# Antibody Fv designs against a bacterial polymerase nucleotidyl transferase domain-containing protein

Target sequence: MNIEEIKQKITPILIKYGVKRAAVFGSVARKEAGPDSDVDILVELDEPIGLFKFARLNYTLEDALGKKVDLVKSTALKPSFRINILKSAIYIYG

Starting Fv, with heavy (HC) and light (LC) chains each numbered sequentially: VH: QVQLVQSGAEVKKPGASVKVSCKASGYTFTNSFIHWVRQAPGQGLEWMGYIDLKFGIAKYNEKFKGKATMTSDTSASTAYMELSSLRSDDTAVYYCAREQPFYSNIFEYWGQGTTVTVSS VL: DIVMTQSPSTLSASVGDRVTITCKASQSISNQLAWYQQKPGKAPKLLISDADYLQSGVPSRFSGSGSGTEFTLTISSLQPDDFATYFCQQYYTVNKTFGQGTKLEIK

The predicted pose of the binder on its target:
Amino acid sequence: MNIEEIKQKITPILIKYGVKRAAVFGSVARKEAGPDSDVDILVELDEPIGLFKFARLNYTLEDALGKKVDLVKSTALKPSFRINILKSAIYIYG
Amino acid sequence: QVQLVQSGAEVKKPGASVKVSCKASGYTFTNSFIHWVRQAPGQGLEWMGYIDLKFGIAKYNEKFKGKATMTSDTSASTAYMELSSLRSDDTAVYYCAREQPFYSNIFEYWGQGTTVTVSS
Amino acid sequence: DIVMTQSPSTLSASVGDRVTITCKASQSISNQLAWYQQKPGKAPKLLISDADYLQSGVPSRFSGSGSGTEFTLTISSLQPDDFATYFCQQYYTVNKTFGQGTKLEIK
């Protein structure tokens, strides 16, 4: 599954959940993903999202893509680690 | 080299409007959120809102809804903030500021500020 | 809105002093706090993000600490260039709020 397919499938969901920005990172972003690879998605939010709503977002994205999604909040990453992730990340929303 | 250059100082009478500009250079304009922050004389900083430059969608501090209107012109790499129905307590320096994507809405780059003076 | 309260409002100190400025949030903001320095007639300058992450080009005598509701900015050995007003800012919620400022003056 390529980046444009991912973007098309999940953009309506990101809008519904009020996501400010989103990017794909990891093996999918580096074009190294196999058939079994997770889709790594970094999201930025304007305000905290409760644990239940965040889990529902993750699950909804997985359902839309038919793949496991590793959903990561930008605020959960230390700045140095975030910089490394963003080197290969591909913006899909925001 | 990211730069934000704002329009010059304005002197207005109560009831008038003013439109402050913020021209961006040194990066892709449409991938940024431009924030507006004001500082009344001798006072602290007050966040007014931001505009998503790609989609032209603004989010306002509730205090400034109806007072401020944020717009953008992608072809000119410029963000605007218009203040309506000016009062003397709108006298302040108005800053535009840019956040970096995914860096938690912190303001690394600031314009030089635009002084708006509202006096009878 | 989250109220950010700084203390002290004004601080007089000498070159070489160790100074500490505190910032208290009205509710937990996790580590989502920034510190800014502002000199008269200038825009604020970002010093620290994520409560303790020093920005590039900021002298190492500046440090930040705290999480939740209480945060501190420390200058380990005050230099002439450090006399300014300092603001904390929370970015935990949509409506970003700043502390009222701490003016650091030369004694």

All structures and binding effects here are model predictions, so experiments might show something different.

## HC K54E and HC F102L

Together, HC K54E and F102L are predicted to impair binding severely. In the starting design, HC Phe102 of CDR-H3 nestles among target residues including Ala22, Leu42, Val43, Leu86 and Tyr91, while HC Lys54 of CDR-H2 has no stable partner. The mutant cannot be placed reliably. Leucine may underfill this largely hydrophobic pocket, though the charge reversal could also contribute.

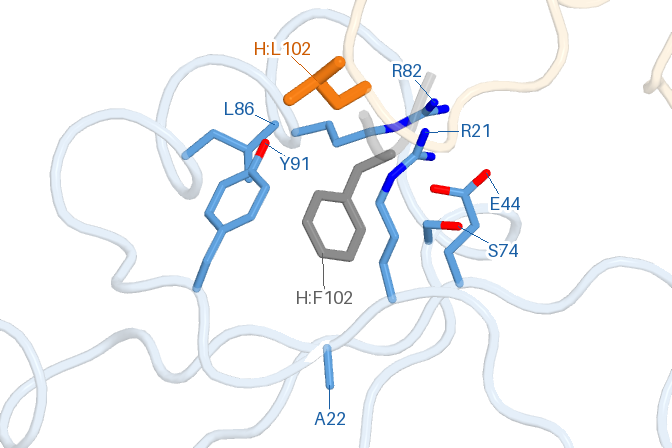
HC F102L overlaid on the earlier pose, with the old side chain gray, the new one orange, and target residues including Ala22, Leu86 and Tyr91 blue. Each close-up shows one of several predicted models, with close polar atoms joined by dashes; some don't hold up in repeat predictions, and the text doesn't count them.

## HC E99D and LC Y53W

HC E99D with LC Y53W is predicted to improve binding, and this mutant becomes the running best. In CDR-L2, the larger tryptophan keeps tyrosine's contact with target Pro79 and also reaches the helical Ser80 and Ile83. HC Asp99 in CDR-H3 stops packing against target Arg21 but retains salt bridges to Lys20 and Arg21, still near the like-charged Glu44. Broader helix coverage is a plausible cause, but the edits are not separated.

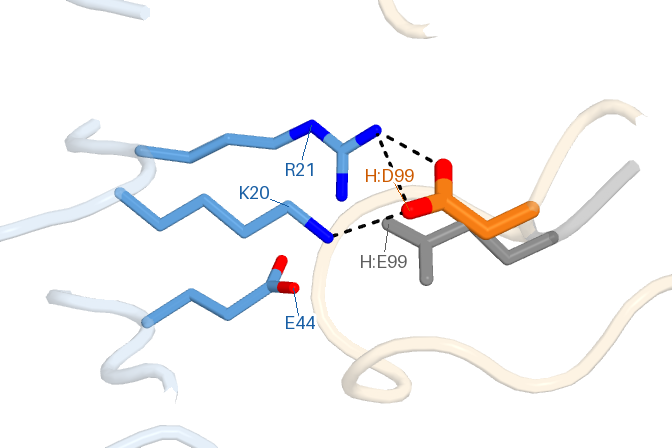
HC E99D beside target Lys20, Arg21 and Glu44.

## HC F102Y and LC W53M

Combining HC F102Y and LC W53M is predicted to impair binding greatly. No dependable pose emerges, so the new contacts are unknown. Tyrosine's hydroxyl may fit poorly in the pocket around HC Phe102, and flexible methionine may cover target Pro79, Ser80 and Ile83 less well than a flat ring.

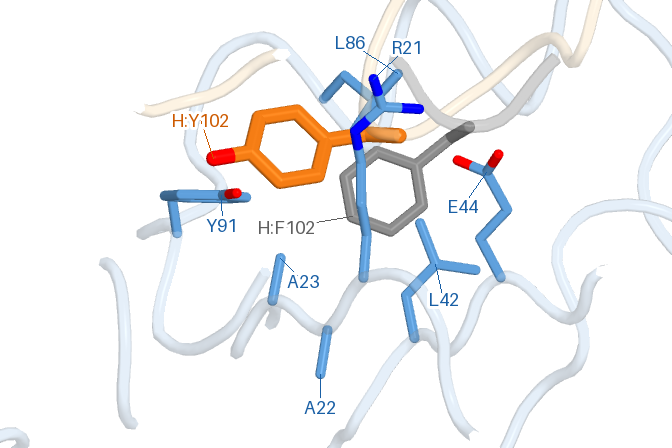
HC F102Y overlaid on the earlier pose, among target Ala22, Ala23, Leu42 and Leu86.

## HC F55Y and HC P101M

Predicted binding is essentially unchanged by HC F55Y and P101M, and neither is kept. In CDR-H3, methionine contacts target Arg21 and Tyr91, where the running best's proline contacts only Arg21. Either ring at HC 55 in CDR-H2 merely grazes target Gly94. The added packing brings no evident benefit.

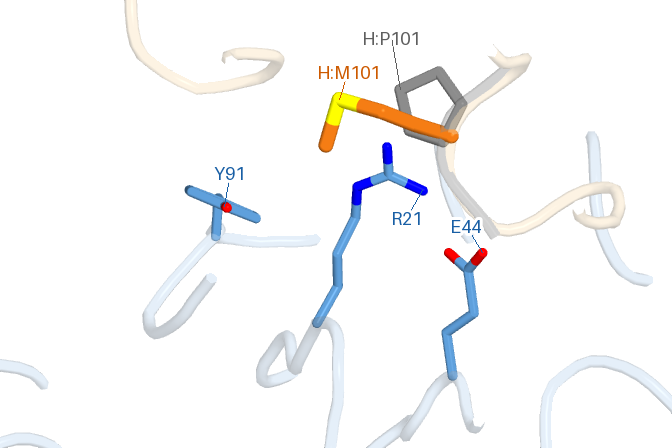
HC P101M near target Arg21, Glu44 and Tyr91.

## HC F55M and LC T93P

HC F55M plus LC T93P leaves predicted binding about level, so the running best stands. HC Met55 loses a faint contact with target Gly94. In CDR-L3, threonine brushes target Asp46 and Glu47, whereas proline takes over target Pro48 from LC Tyr92. HC Lys59 also gains a salt bridge to target Glu47. These gains and losses may cancel.

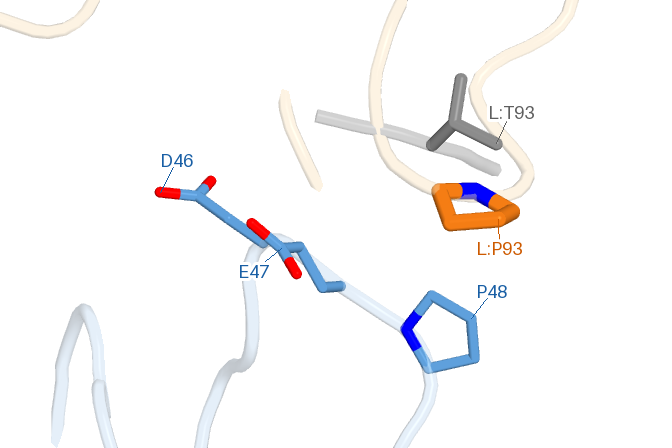
LC T93P beside target Asp46, Glu47 and Pro48.

## HC K59H and LC Y92Q

The mutant carrying HC K59H and LC Y92Q has sharply impaired predicted binding. Beforehand, HC Lys59 in CDR-H2 pairs with target Asp46, and LC Tyr92 rests on target Pro48. Mostly neutral histidine and polar glutamine could loosen both holds on this loop, though there is no trustworthy pose to confirm it.

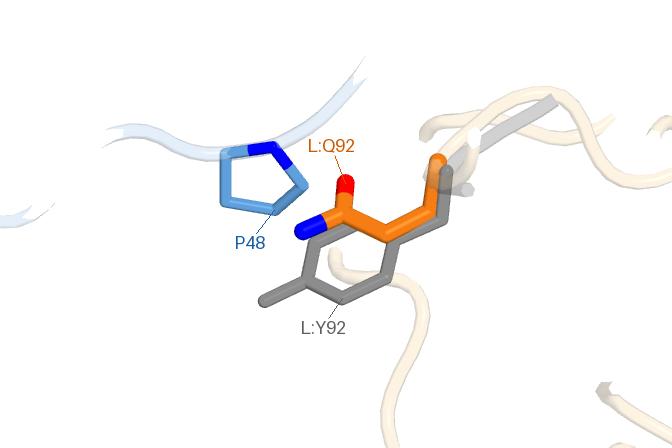
LC Y92Q overlaid on the earlier pose, next to target Pro48.

## HC D99W and HC Y103I

HC D99W and Y103I are predicted to impair binding heavily. In the running best, HC Asp99 pairs with target Lys20 and Arg21, and HC Tyr103 lies against target Arg82. The mutant's placement is uncertain. Tryptophan replaces a complementary charge with bulk, and isoleucine removes a flat face suited to arginine; either could unsettle CDR-H3.

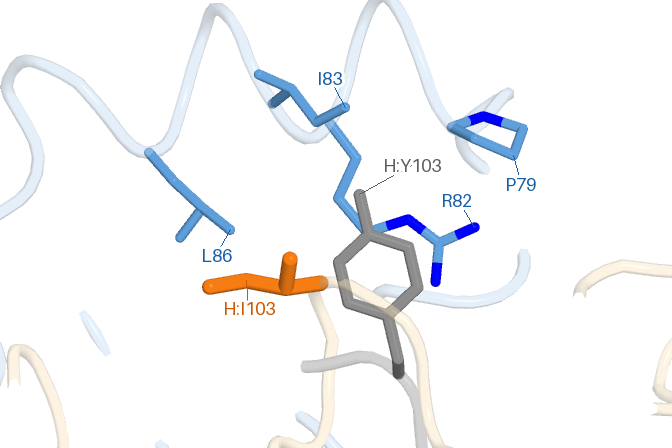
HC Y103I overlaid on the earlier pose, near target Pro79, Arg82, Ile83 and Leu86.

## HC F33Y and LC V94R

With HC F33Y and LC V94R, binding is predicted to improve, and both edits join the running best. HC Tyr33 in CDR-H1 stays against target Lys20 and Arg21, gives up Gly94 and adds a hydrogen bond to Glu44.

LC Arg94 in CDR-L3 preserves valine's packing on target Asp46 and Glu47 and its backbone pairing with Asp46. It adds a backbone hydrogen bond to Glu47 and a salt bridge to Asp46, which HC Lys59 relinquishes. Both edits supply donors to an acidic stretch, so either or both could explain the gain.

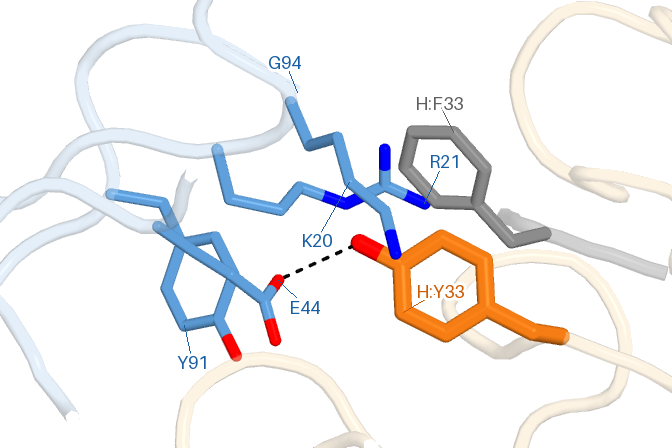
HC F33Y among target Lys20, Arg21, Glu44, Tyr91 and Gly94.

## HC S104G and LC Q32Y

Pairing HC S104G with LC Q32Y is predicted to impair binding. HC Ser104 in CDR-H3 packs against and hydrogen-bonds to target Glu44, which glycine hardly reaches. In CDR-L1, tyrosine keeps glutamine's contact with target Thr75 and adds a hydrogen bond to it. That bond may be too little to offset the lost serine contact or a more flexible loop.

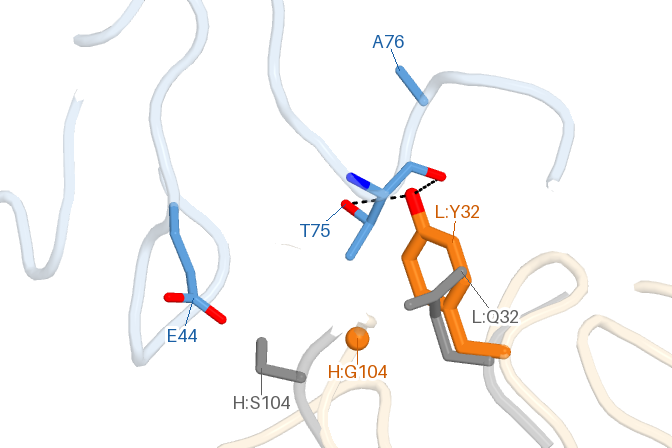
LC Q32Y and HC S104G with target Glu44, Thr75 and Ala76.

## HC F102Y and LC D50M

HC F102Y, now alongside LC D50M, is predicted to impair binding. Tyrosine retains target Leu42 and Leu86 but loses much of phenylalanine's packing, including Arg21 through Ala23, and lies against Leu77 and Arg82 instead. This suggests the hydroxyl displaces the ring.

In CDR-L2, methionine loses aspartate's contact with target Pro79 and turns the Arg82 salt bridge into simple packing. New hydrogen bonds from HC Gln100 and Ser104 to target Arg21 apparently do not compensate.

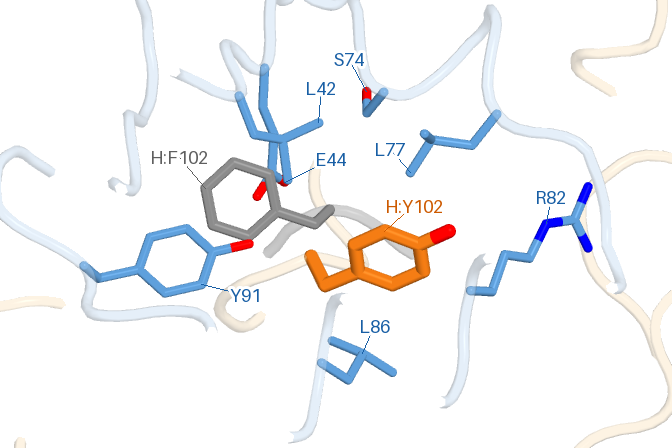
HC F102Y among target Leu42, Leu77, Arg82, Leu86 and Tyr91.

## LC W53Y and LC R94V

Restoring two starting residues through LC W53Y and R94V is predicted to impair binding. LC Tyr53 keeps target Pro79 and trades Ser80 for Ile83. LC Val94 retains only packing on target Asp46, whose salt bridge returns to HC Lys59. Since HC Tyr33 and Asp99 remain, at least one of LC Trp53 and Arg94 appears to contribute; the contacts change more at LC 94.

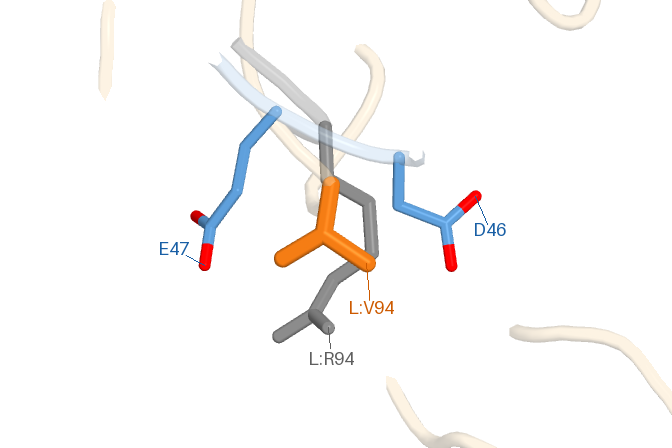
LC R94V beside target Asp46 and Glu47.

## HC N31D and HC Y103D

Predicted binding is impaired by HC N31D with Y103D. HC Tyr103 covers target Arg82, Ile83 and Leu86, whereas aspartate offers only a salt bridge to Arg82. HC 31 in CDR-H1 stays marginal, skimming target Arg21 but no longer Tyr91. An ion pair seems a poor exchange for aromatic coverage of this helix.

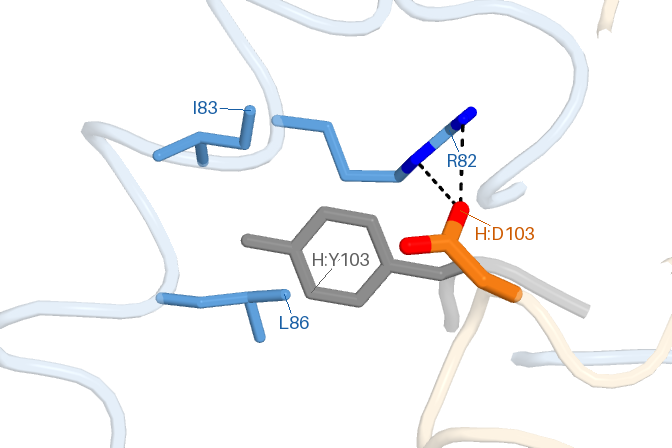
HC Y103D facing target Arg82, Ile83 and Leu86.

## HC F102N and HC Y103A

HC F102N and Y103A are predicted to impair binding drastically. The original rings fill the target pocket and cover the adjacent helix, sharing Leu86. Polar asparagine and small alanine probably cannot replace that hydrophobic surface, and the mutant has no convincing placement.

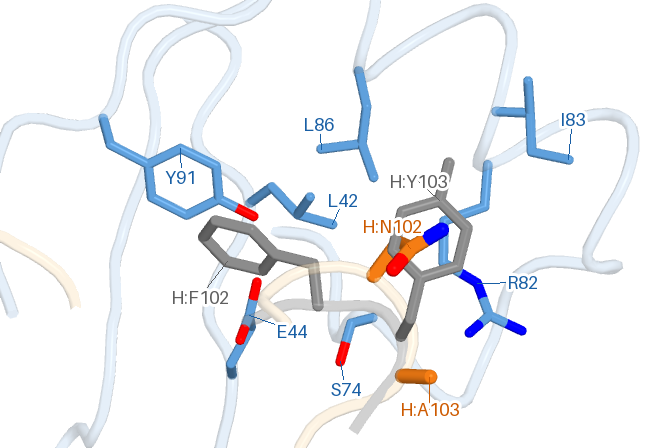
HC F102N and Y103A with target Leu42, Arg82, Ile83, Leu86 and Tyr91.

## HC Y50F and LC Y92F

Removing two hydroxyls through HC Y50F and LC Y92F is predicted to impair binding severely. HC Tyr50 in CDR-H2 packs against target Lys20 and Asp46 and hydrogen-bonds to the latter; phenylalanine only brushes Asp46, although HC Lys59 regains its salt bridge there. LC Phe92 keeps target Pro48. The HC hydroxyl is therefore the likelier cause, though it is not tested alone.

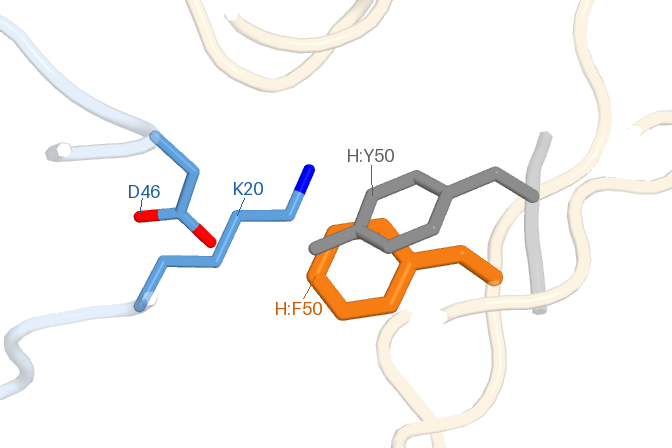
HC Y50F beside target Lys20 and Asp46.

## HC S32N and LC R94D

With HC S32N and LC R94D, predicted binding is greatly impaired. Aspartate replaces an arginine that engages target Asp46 and Glu47, so charge repulsion is a reasonable inference. HC Ser32 in CDR-H1 only grazes target Arg21, but without a reliable mutant pose, an effect of asparagine cannot be excluded.

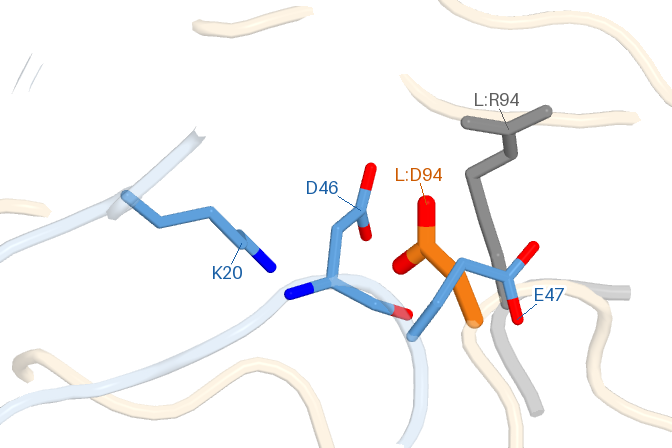
LC R94D overlaid on the earlier pose, near target Lys20, Asp46 and Glu47.

## HC K54Y and HC Q100N

HC K54Y together with Q100N is predicted to impair binding sharply. In the running best, HC Lys54 rests on target Gly94, and HC Gln100 in CDR-H3 scarcely meets target Glu44. The mutant's pose is unresolved, and these modest contacts do not explain so large a loss.

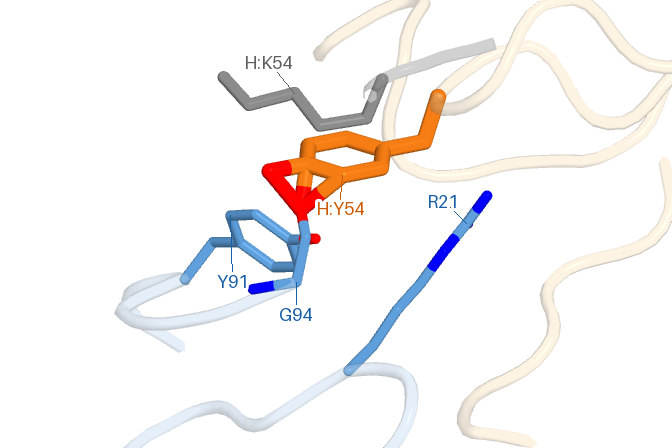
HC K54Y near target Arg21, Tyr91 and Gly94.

## HC F33Y, HC E99D, LC Y53W and LC V94R together

The overall best design carries these four edits, which are predicted to improve binding greatly over the start. Confidence in its modelled interface is moderate.

Final sequence: VH: QVQLVQSGAEVKKPGASVKVSCKASGYTFTNSYIHWVRQAPGQGLEWMGYIDLKFGIAKYNEKFKGKATMTSDTSASTAYMELSSLRSDDTAVYYCARDQPFYSNIFEYWGQGTTVTVSS VL: DIVMTQSPSTLSASVGDRVTITCKASQSISNQLAWYQQKPGKAPKLLISDADWLQSGVPSRFSGSGSGTEFTLTISSLQPDDFATYFCQQYYTRNKTFGQGTKLEIK

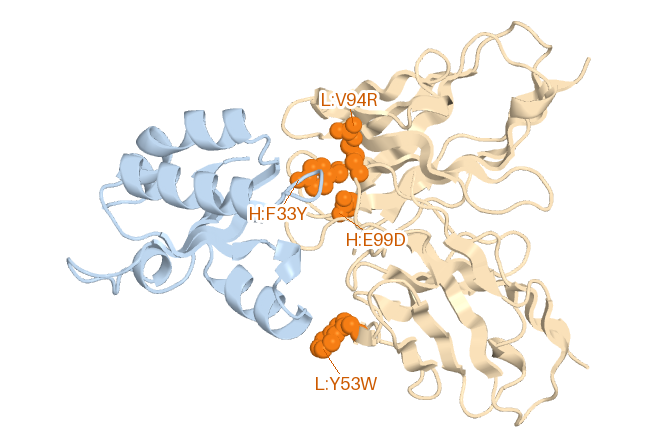
The final complex, with the target pale blue, the binder pale orange and side chains differing from the start as orange spheres.

## What the predictions favor

Edits come in pairs, so preferences at single positions are inferences. At the center, the predictions favor phenylalanine at HC 102 for the hydrophobic pocket, with HC Tyr103 and LC Trp53 covering the neighboring helix and LC Asp50 pairing with target Arg82.

The target's acidic stretch appears to want donors and positive charge: HC Tyr33 and Ser104 for its Glu44, HC Tyr50 for its Asp46, and LC Arg94 for its Asp46 and Glu47. An acid near target Arg21 also recurs, although HC Asp52 rather than Asp99 supplies that salt bridge in the final model.

HC 55, HC 101 and LC 93 tolerate the edits tried, without gain. The predictions argue against shrinking HC Phe102 or making it more polar, removing the ring at HC 103 or the hydroxyl at HC 50, and placing an acid at LC 94.